# Shaping a minibinder for a bacterial metallopeptidase-like protein

How can a small helical protein cover a surface where oily side chains lie next to charged ones? This site on a putative phage metallopeptidase domain-containing protein from bacteria mixes aromatic rings, leucines and isoleucines with acidic and basic groups that are costly to pull away from water. The binder is a 71-residue minibinder. All structures and binding effects here are computed with a model, not measured.

Target sequence: MGKLKKARKFSKFEYEKAPDIRRRALILIKELQLDHLVVSRLFFYRSTGSKARAYARTWGLPKLWQNTLEIGPAYIIEVISGYFDKLSLHDQDKVLLHEISHIPKNFSGALVPHTRKRKGSFRDKLEGLIARYLENNNI

Starting binder sequence: MSPIEEAREIIERIEDALRRGDYEEAERYLKALKDLLRNNKGLASRLTDEDKEDIIRIIPAYARYANQKQR

Co-folded model of the target and the binder:
Amino acid sequence: MGKLKKARKFSKFEYEKAPDIRRRALILIKELQLDHLVVSRLFFYRSTGSKARAYARTWGLPKLWQNTLEIGPAYIIEVISGYFDKLSLHDQDKVLLHEISHIPKNFSGALVPHTRKRKGSFRDKLEGLIARYLENNNI
Amino acid sequence: MSPIEEAREIIERIEDALRRGDYEEAERYLKALKDLLRNNKGLASRLTDEDKEDIIRIIPAYARYANQKQR
């Protein structure tokens, strides 16, 4: 019993372009008429080996890199393969809508936080968006 | 080697460092890439959309490391 466990080797963190996720997200954006989103400045990838216990995450492109690359505000949506890929397709779409909801109407490079329970809050807007999605897909 | 070819090589080195979990090496090459783009007027505008996307994809991995470092 003396060598019960070695220190675990971390899985190597890997990421790759996710054109399948992009295609699905663009369909959702079009169907739900999310016209504030500048789709040429949305980027999608899939990660593996992440320690995050989440399905997905939204990142804003840092101002330094907006300036260095001369492209302005942009957003990155990461799906975390270990959790995301196990969801049904409809639940995957709901996760994508959640992440898209972090992108503000002015497309400023900031993120809309989860915080504060108030009418018109992030959760209220997301619930309305999901309701429209379910209606469009006869669920 | 042209500055655009050098930029692409640095991008590949960053991606390789991230695959190995060597975030310190990735950070050094990210700084080198930034300096290359700043020191060569017009170079950023000569990057293809694919080159820019490759750089953008790297940012979350670096940001995750930076957050851990400030714990």

## 1. What does K34R do on the second helix?

Binder K34 rests against target L64 and W65. With arginine there, predicted affinity is about the same, so the starting design stays. R34 touches the same pair, probably because both side chains offer a similar hydrocarbon stem.

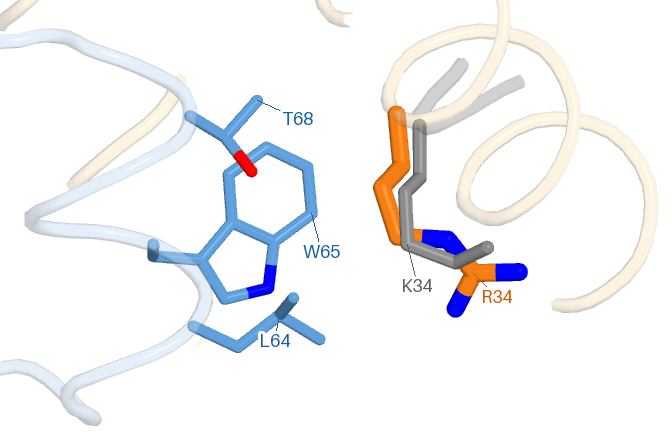
K34R beside target L64, W65 and T68, with the old side chain in gray, the new one in orange and target residues in blue. Throughout, dashed lines are the polar contacts of just the one model drawn; the text follows the consensus of the predictions, so the two can differ.

## 2. How does R64T fare on the third helix?

Binder R64 touches target F13, forms a salt bridge with target E78 and lies near the positive target R57. Computed binding holds roughly level with threonine, and the edit is not kept. T64 retains only the F13 contact. Losing an attraction and a repulsion together may leave little net change.

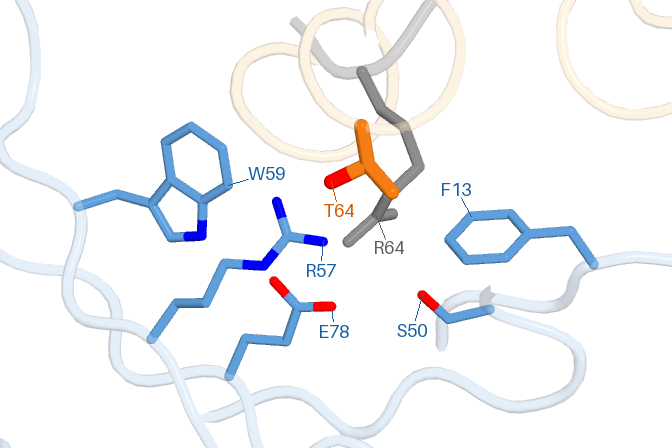
R64T near target F13, R57, W59 and E78.

## 3. What happens with L33K?

Binder L33, on the second helix, lies against target W65. The lysine variant is predicted to bind far worse and is dropped. It has no reliable modelled placement, but a likely cost is putting a charge where leucine covers an aromatic ring.

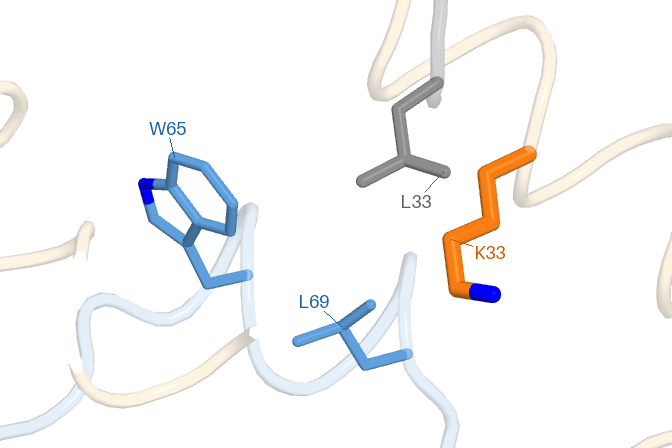
L33K beside target W65 and L69.

## 4. What is the effect of A44H?

Binder A44 sits in the loop between the second and third helices, touching target E70. Predicted affinity decreases sharply with histidine, so alanine stays. The variant's position on the target is uncertain; possibly the ring needs more room than this corner allows.

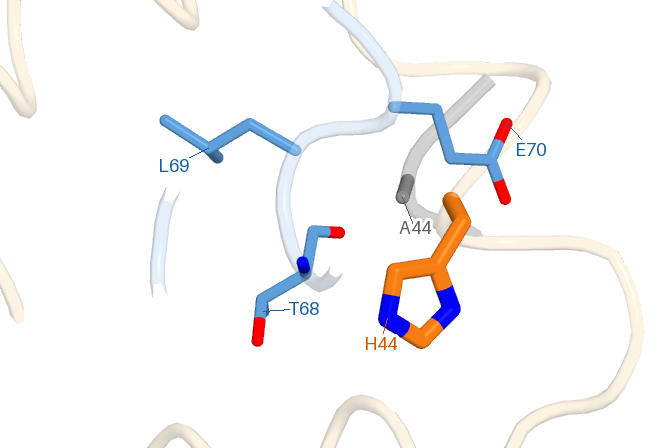
A44H laid onto the earlier design's pose, near target T68, L69 and E70.

## 5. What do R19E and K52M do together?

Binder R19, on the first helix, grazes target K12 and F13. Binder K52, on the third, hydrogen-bonds to the backbone of target L69 and leans on target I71. Computed binding goes down steeply, and neither edit is kept. No dependable complex emerges. Methionine cannot donate lysine's hydrogen bond and glutamate reverses a charge, so either could be responsible.

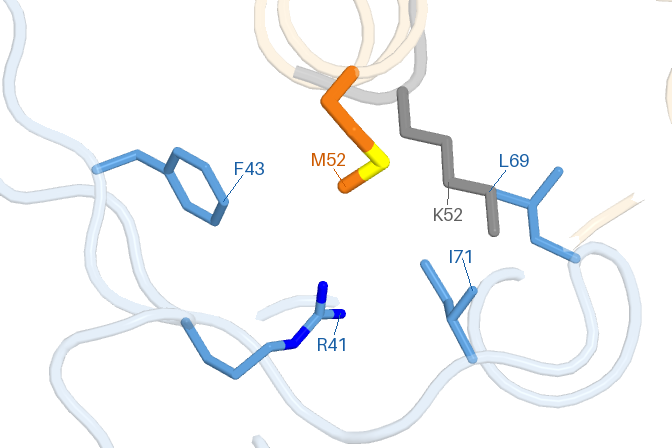
K52M among target R41, F43, L69 and I71.

## 6. How does the design respond to D54G?

Binder D54, on the third helix, forms a salt bridge with target K17. With glycine, the design is predicted to bind much worse, so aspartate remains. The new contacts cannot be read with confidence. Glycine removes the charge pair and tends to loosen helices, and both effects may contribute.

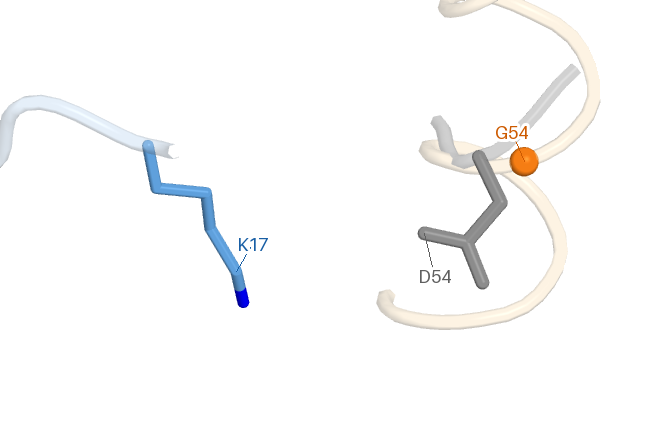
D54G next to target K17.

## 7. What comes of pairing L30E with R64V?

Binder L30, on the second helix, touches target W65, while binder R64 meets target F13 and E78. A large decrease in predicted affinity follows, and the pair is discarded. E30 still touches W65 and adds a hydrogen bond to it; V64 keeps only F13.

Threonine gives up the same salt bridge in step 2 with little effect, which casts suspicion on L30E: one hydrogen bond may not repay partly burying a carboxylate. Valine is not threonine, however, so this remains an inference.

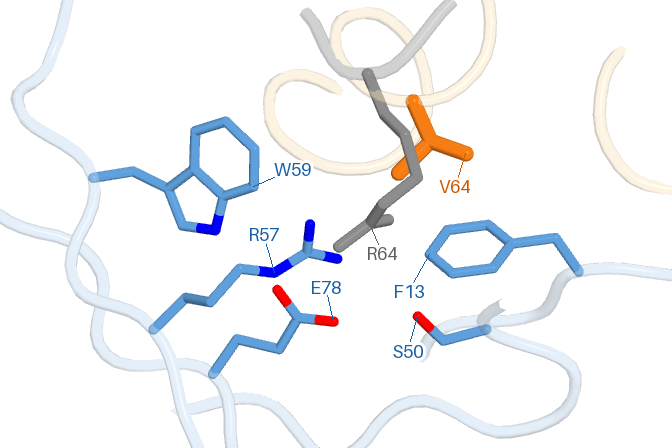
R64V near target F13, R57, W59 and E78.

## 8. What follows from R57A with Q68E?

Both positions are on the binder's third helix. Binder R57 lies against target Y15, K17 and Y45, with its positive charge near that of K17, while binder Q68 has no lasting contact. Predicted affinity increases, and the variant with both edits becomes the best design so far.

A57 keeps the Y45 contact, and E68 brushes target K51 and A52. Binder E53 also goes from simply touching K17 to forming a salt bridge with it. Removing the arginine plausibly relieves repulsion and frees that lysine to pair with the binder's acids, although E68 may share the credit.

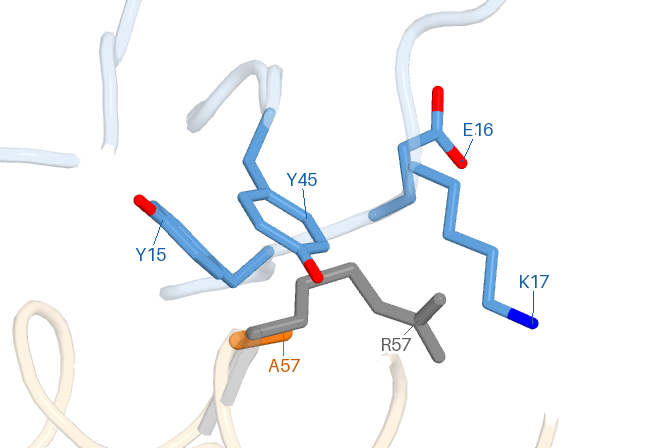
R57A beside target Y15, E16, K17 and Y45.

## 9. What does R20E do on the first helix?

Binder R20 makes no consistent contact with the target. Reversing its charge leaves computed binding about where it is, and the edit is not adopted. E20 finds no regular partner either, which probably explains the indifference.

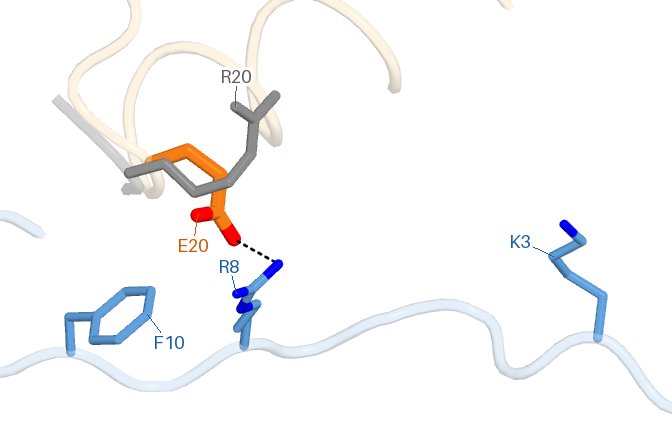
R20E with target K3, R8 and F10.

## 10. How does I56M fare?

Binder I56, on the third helix, nestles among target F43, Y45, L69 and I76. The methionine version is predicted to bind worse, so isoleucine stays. M56 trades L69 for target L61, and binder I59 loses target P62, although binder R38 and E53 gain contact with target T68 and K17, respectively. A flexible, unbranched chain may fit this hydrophobic patch less snugly than isoleucine does.

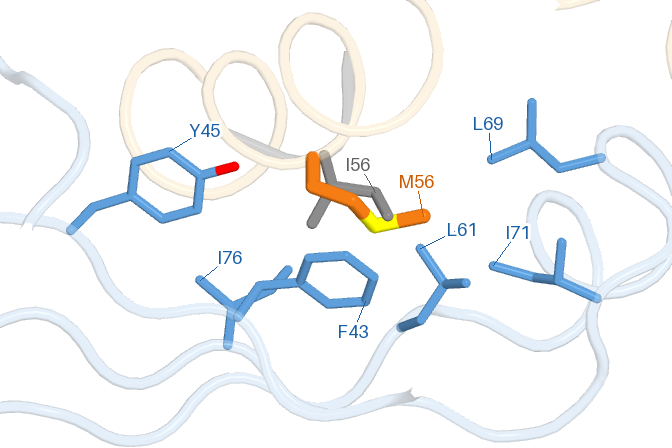
I56M among target F43, Y45, L61, L69 and I76.

## 11. What happens when R19Q joins L30Y?

Binder R19 skims the target from S11 to E14, and binder L30 rests on target W65. Computed binding goes far down, and both edits are left behind. Q19 only grazes target K6, while Y30 touches W65 and hydrogen-bonds to it. Binder R38 and E53 gain the same contacts as in step 10.

These contacts do not explain so large a loss. As in step 7, a hydrogen bond from position 30 accompanies a poor prediction, but a second edit again obscures the cause.

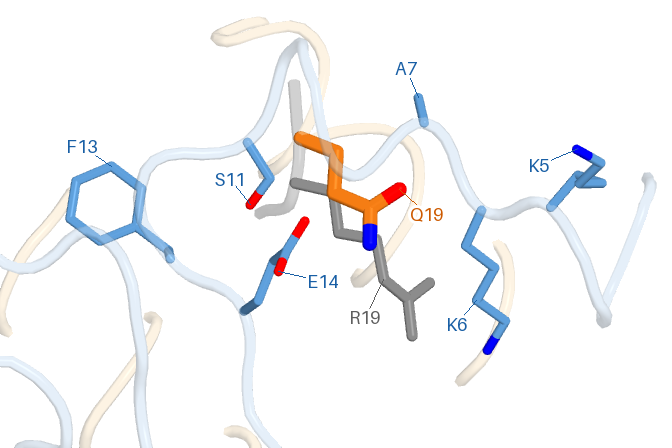
R19Q near target K6, S11, F13 and E14.

## 12. What do E53N and I55E do on the third helix?

Binder E53 forms a salt bridge with target K17, touches target F43 and makes a backbone hydrogen bond to target Y45. Binder I55 lies against target W65 and L69. Predicted affinity decreases greatly, and the pair is dropped. The variant has no trustworthy placement. One edit removes a charge partner and the other puts an acid on an oily surface, so both are plausible causes.

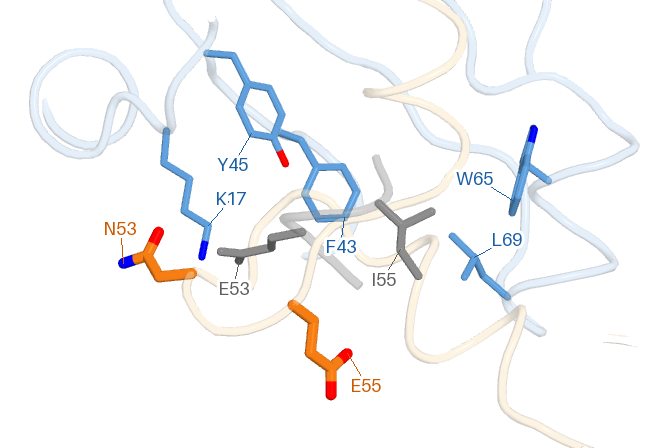
E53N and I55E laid onto the earlier design's pose, with target K17, F43, Y45, W65 and L69.

## 13. How do R38E and I55M act together?

Binder R38, on the second helix, lightly touches target T68, and binder I55 covers part of target W65 and L69. This variant is predicted to bind far worse and is not kept. E38 just reaches target L64 and T68, while M55 only brushes W65 and L69. Binder K34 also loses W65, and binder A61 loses target F13. The interface seems to loosen in several places, though neither edit can be singled out.

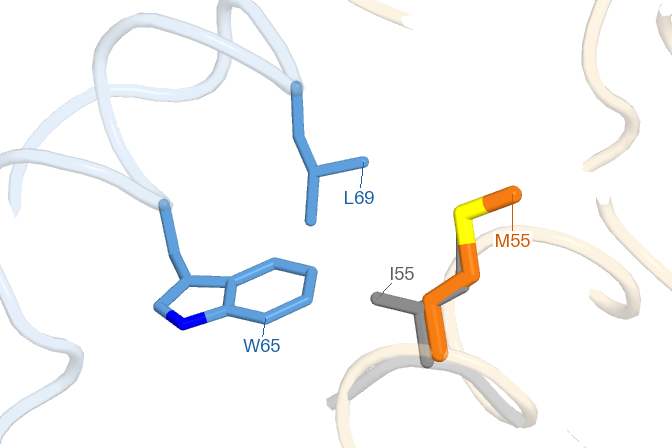
I55M beside target W65 and L69.

## 14. What is the effect of L33F with I56F?

Binder L33 meets target W65, and binder I56 sits among target F43, Y45, L69 and I76. With two phenylalanines, computed binding goes down a long way, so both are rejected. F33 still touches W65. F56 adds target L61 and I71 but loses I76, as does binder P60. The bulkier rings may disturb the seating of the helices, although their separate effects are unknown.

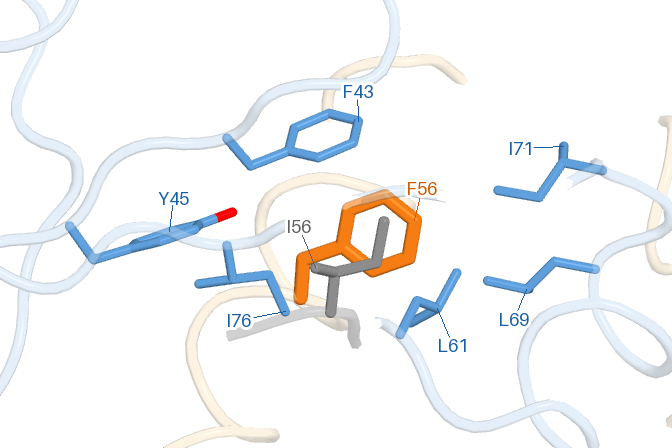
I56F among target F43, Y45, L61, L69, I71 and I76.

## 15. What does R19K do?

Binder R19 has only glancing contact with target S11 through E14. Predicted affinity is essentially unchanged with lysine, and arginine stays. K19 has no persistent partner, suggesting that those light touches contribute little. Because lysine preserves the charge, this does not show that the earlier R19E and R19Q are harmless.

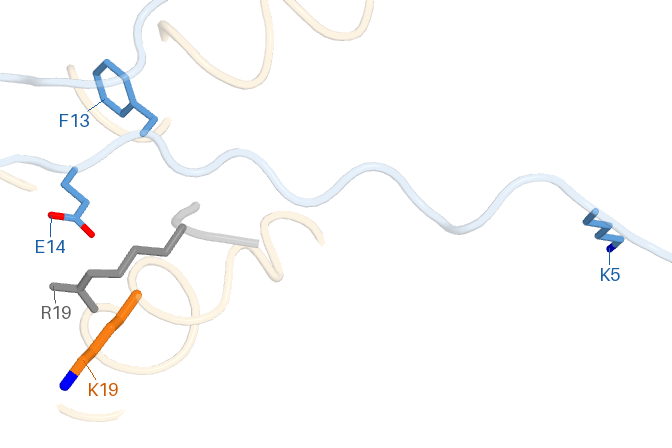
R19K near target K5, F13 and E14.

## 16. What comes of K52A with A57G?

In the best design so far, binder K52 only grazes target L69 and I71, and binder A57 rests on target Y45. Shortening both gives a design predicted to bind much worse, which is set aside. Its arrangement on the target is unresolved. Glycine may weaken the third helix and uncover Y45, but K52 is also replaced in the poorly faring pair of step 5, so its loss could matter too.

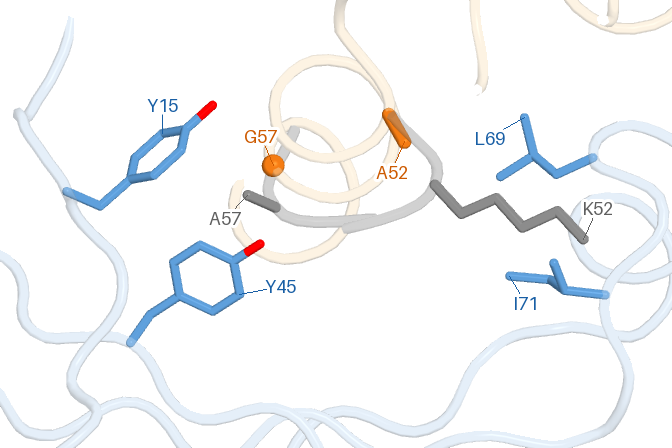
A57G and K52A with target Y15, Y45, L69 and I71.

## 17. How does the design respond to P60W?

Binder P60, within the third helix, touches target Y15, W59 and I76. Computed binding goes up, and the tryptophan is carried forward in the best design so far.

W60 keeps those partners, reaches target F13, Y45, S47 and E78, and hydrogen-bonds to E78. Nearby contacts rearrange: binder L18, E53 and I59 gain target Y15, K17 and L61, respectively, while binder E53, I55 and A61 lose target F43, W65 and F13. The indole probably fills an aromatic hollow that proline leaves partly empty, offering its NH to the acid there. Removing proline may also steady the helix.

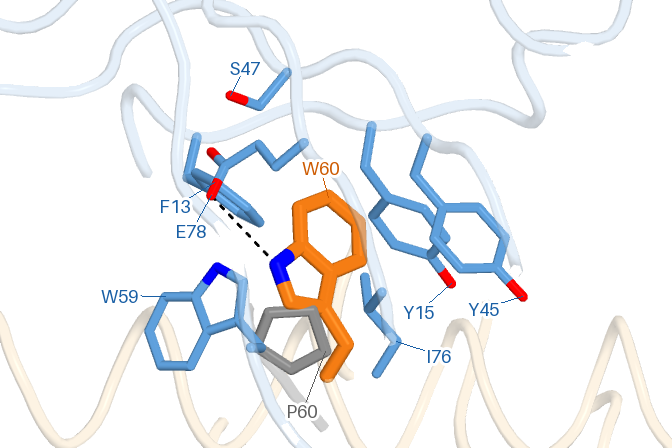
P60W among target F13, Y15, Y45, S47, W59, I76 and E78.

## 18. What happens with R38Y and I56R?

Binder R38 brushes target T68, and binder I56 now contacts target F43, Y45, L61, L69 and I76. Predicted affinity decreases, and neither edit is retained. Y38 has no stable contact, and R56 keeps only F43 and L61. Binder I59 gains target W59, but binder L18 leaves target Y15, binder E53 loses its backbone hydrogen bond to Y45, and binder D54 loses its salt bridge to target K17. A long, charged side chain in the hydrophobic patch is the likelier cause, though it is not tested alone.

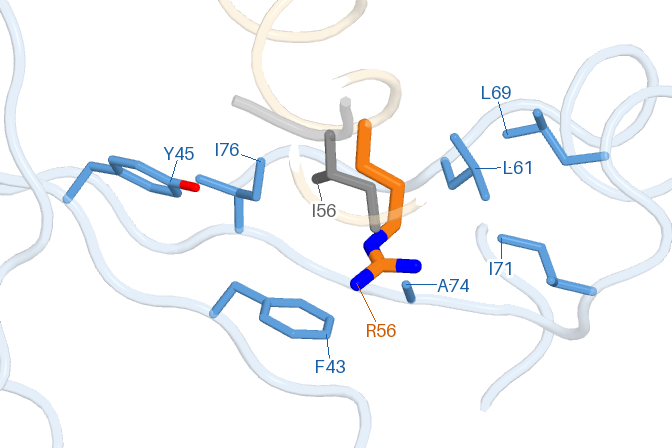
I56R among target F43, Y45, L61, L69 and I76.

## 19. How does K69R fare?

Binder K69, near the tip of the third helix, has no regular target partner. Computed binding scarcely moves with arginine, so lysine stays. R69 is equally unengaged, as might be expected for a conservative swap outside the interface.

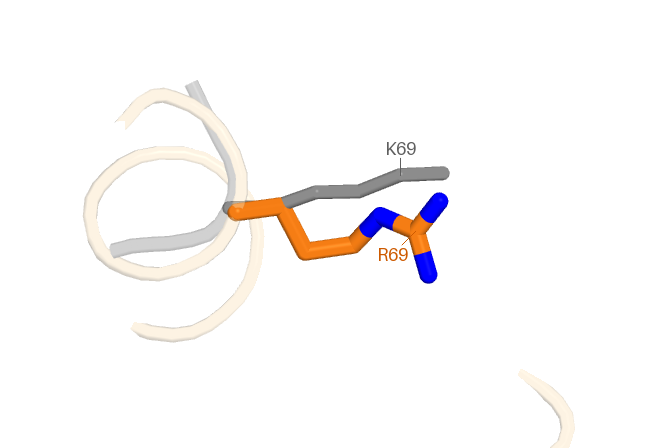
K69R, with no target residue close enough to be drawn.

## What does this target want from a binder?

The best design overall carries R57A, P60W and Q68E. It is predicted to bind far better than the starting design, and its interface is modelled with confidence.

Final binder sequence: MSPIEEAREIIERIEDALRRGDYEEAERYLKALKDLLRNNKGLASRLTDEDKEDIIAIIWAYARYANEKQR

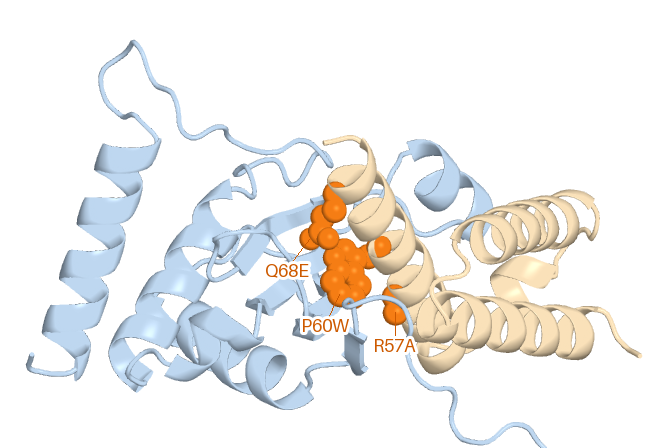
The whole final complex, with the target in pale blue, the binder in pale orange and side chains that differ from the start as orange spheres.

The predictions favor a third helix with closely fitted hydrophobic side chains. Binder position 60 suits tryptophan, which spans target F13, Y15, Y45 and W59 and hydrogen-bonds to target E78. Binder position 56 prefers isoleucine to methionine in the patch around target F43 and I76, and paired edits placing phenylalanine or arginine there also fare worse. Around target W65 and L69, the favored designs keep aliphatic binder L30, L33 and I55, although only L33 is tested alone.

Beside target K17, the predictions favor acidic binder E53 and D54, with a small alanine at 57. That alanine arrives together with binder E68, which in the final model hydrogen-bonds to target S50 and the backbone of target K51. The binder's loop prefers A44 to histidine, and K52 is prudent to keep. Binder positions 19, 20, 34, 64 and 69 tolerate the single edits tried.

The predictions argue against charges on the hydrophobic contacts and glycine in the third helix. They also caution against assuming that a bigger ring or an extra hydrogen bond helps everywhere: both accompany a predicted gain at binder position 60, where the target appears to have room and a matching partner.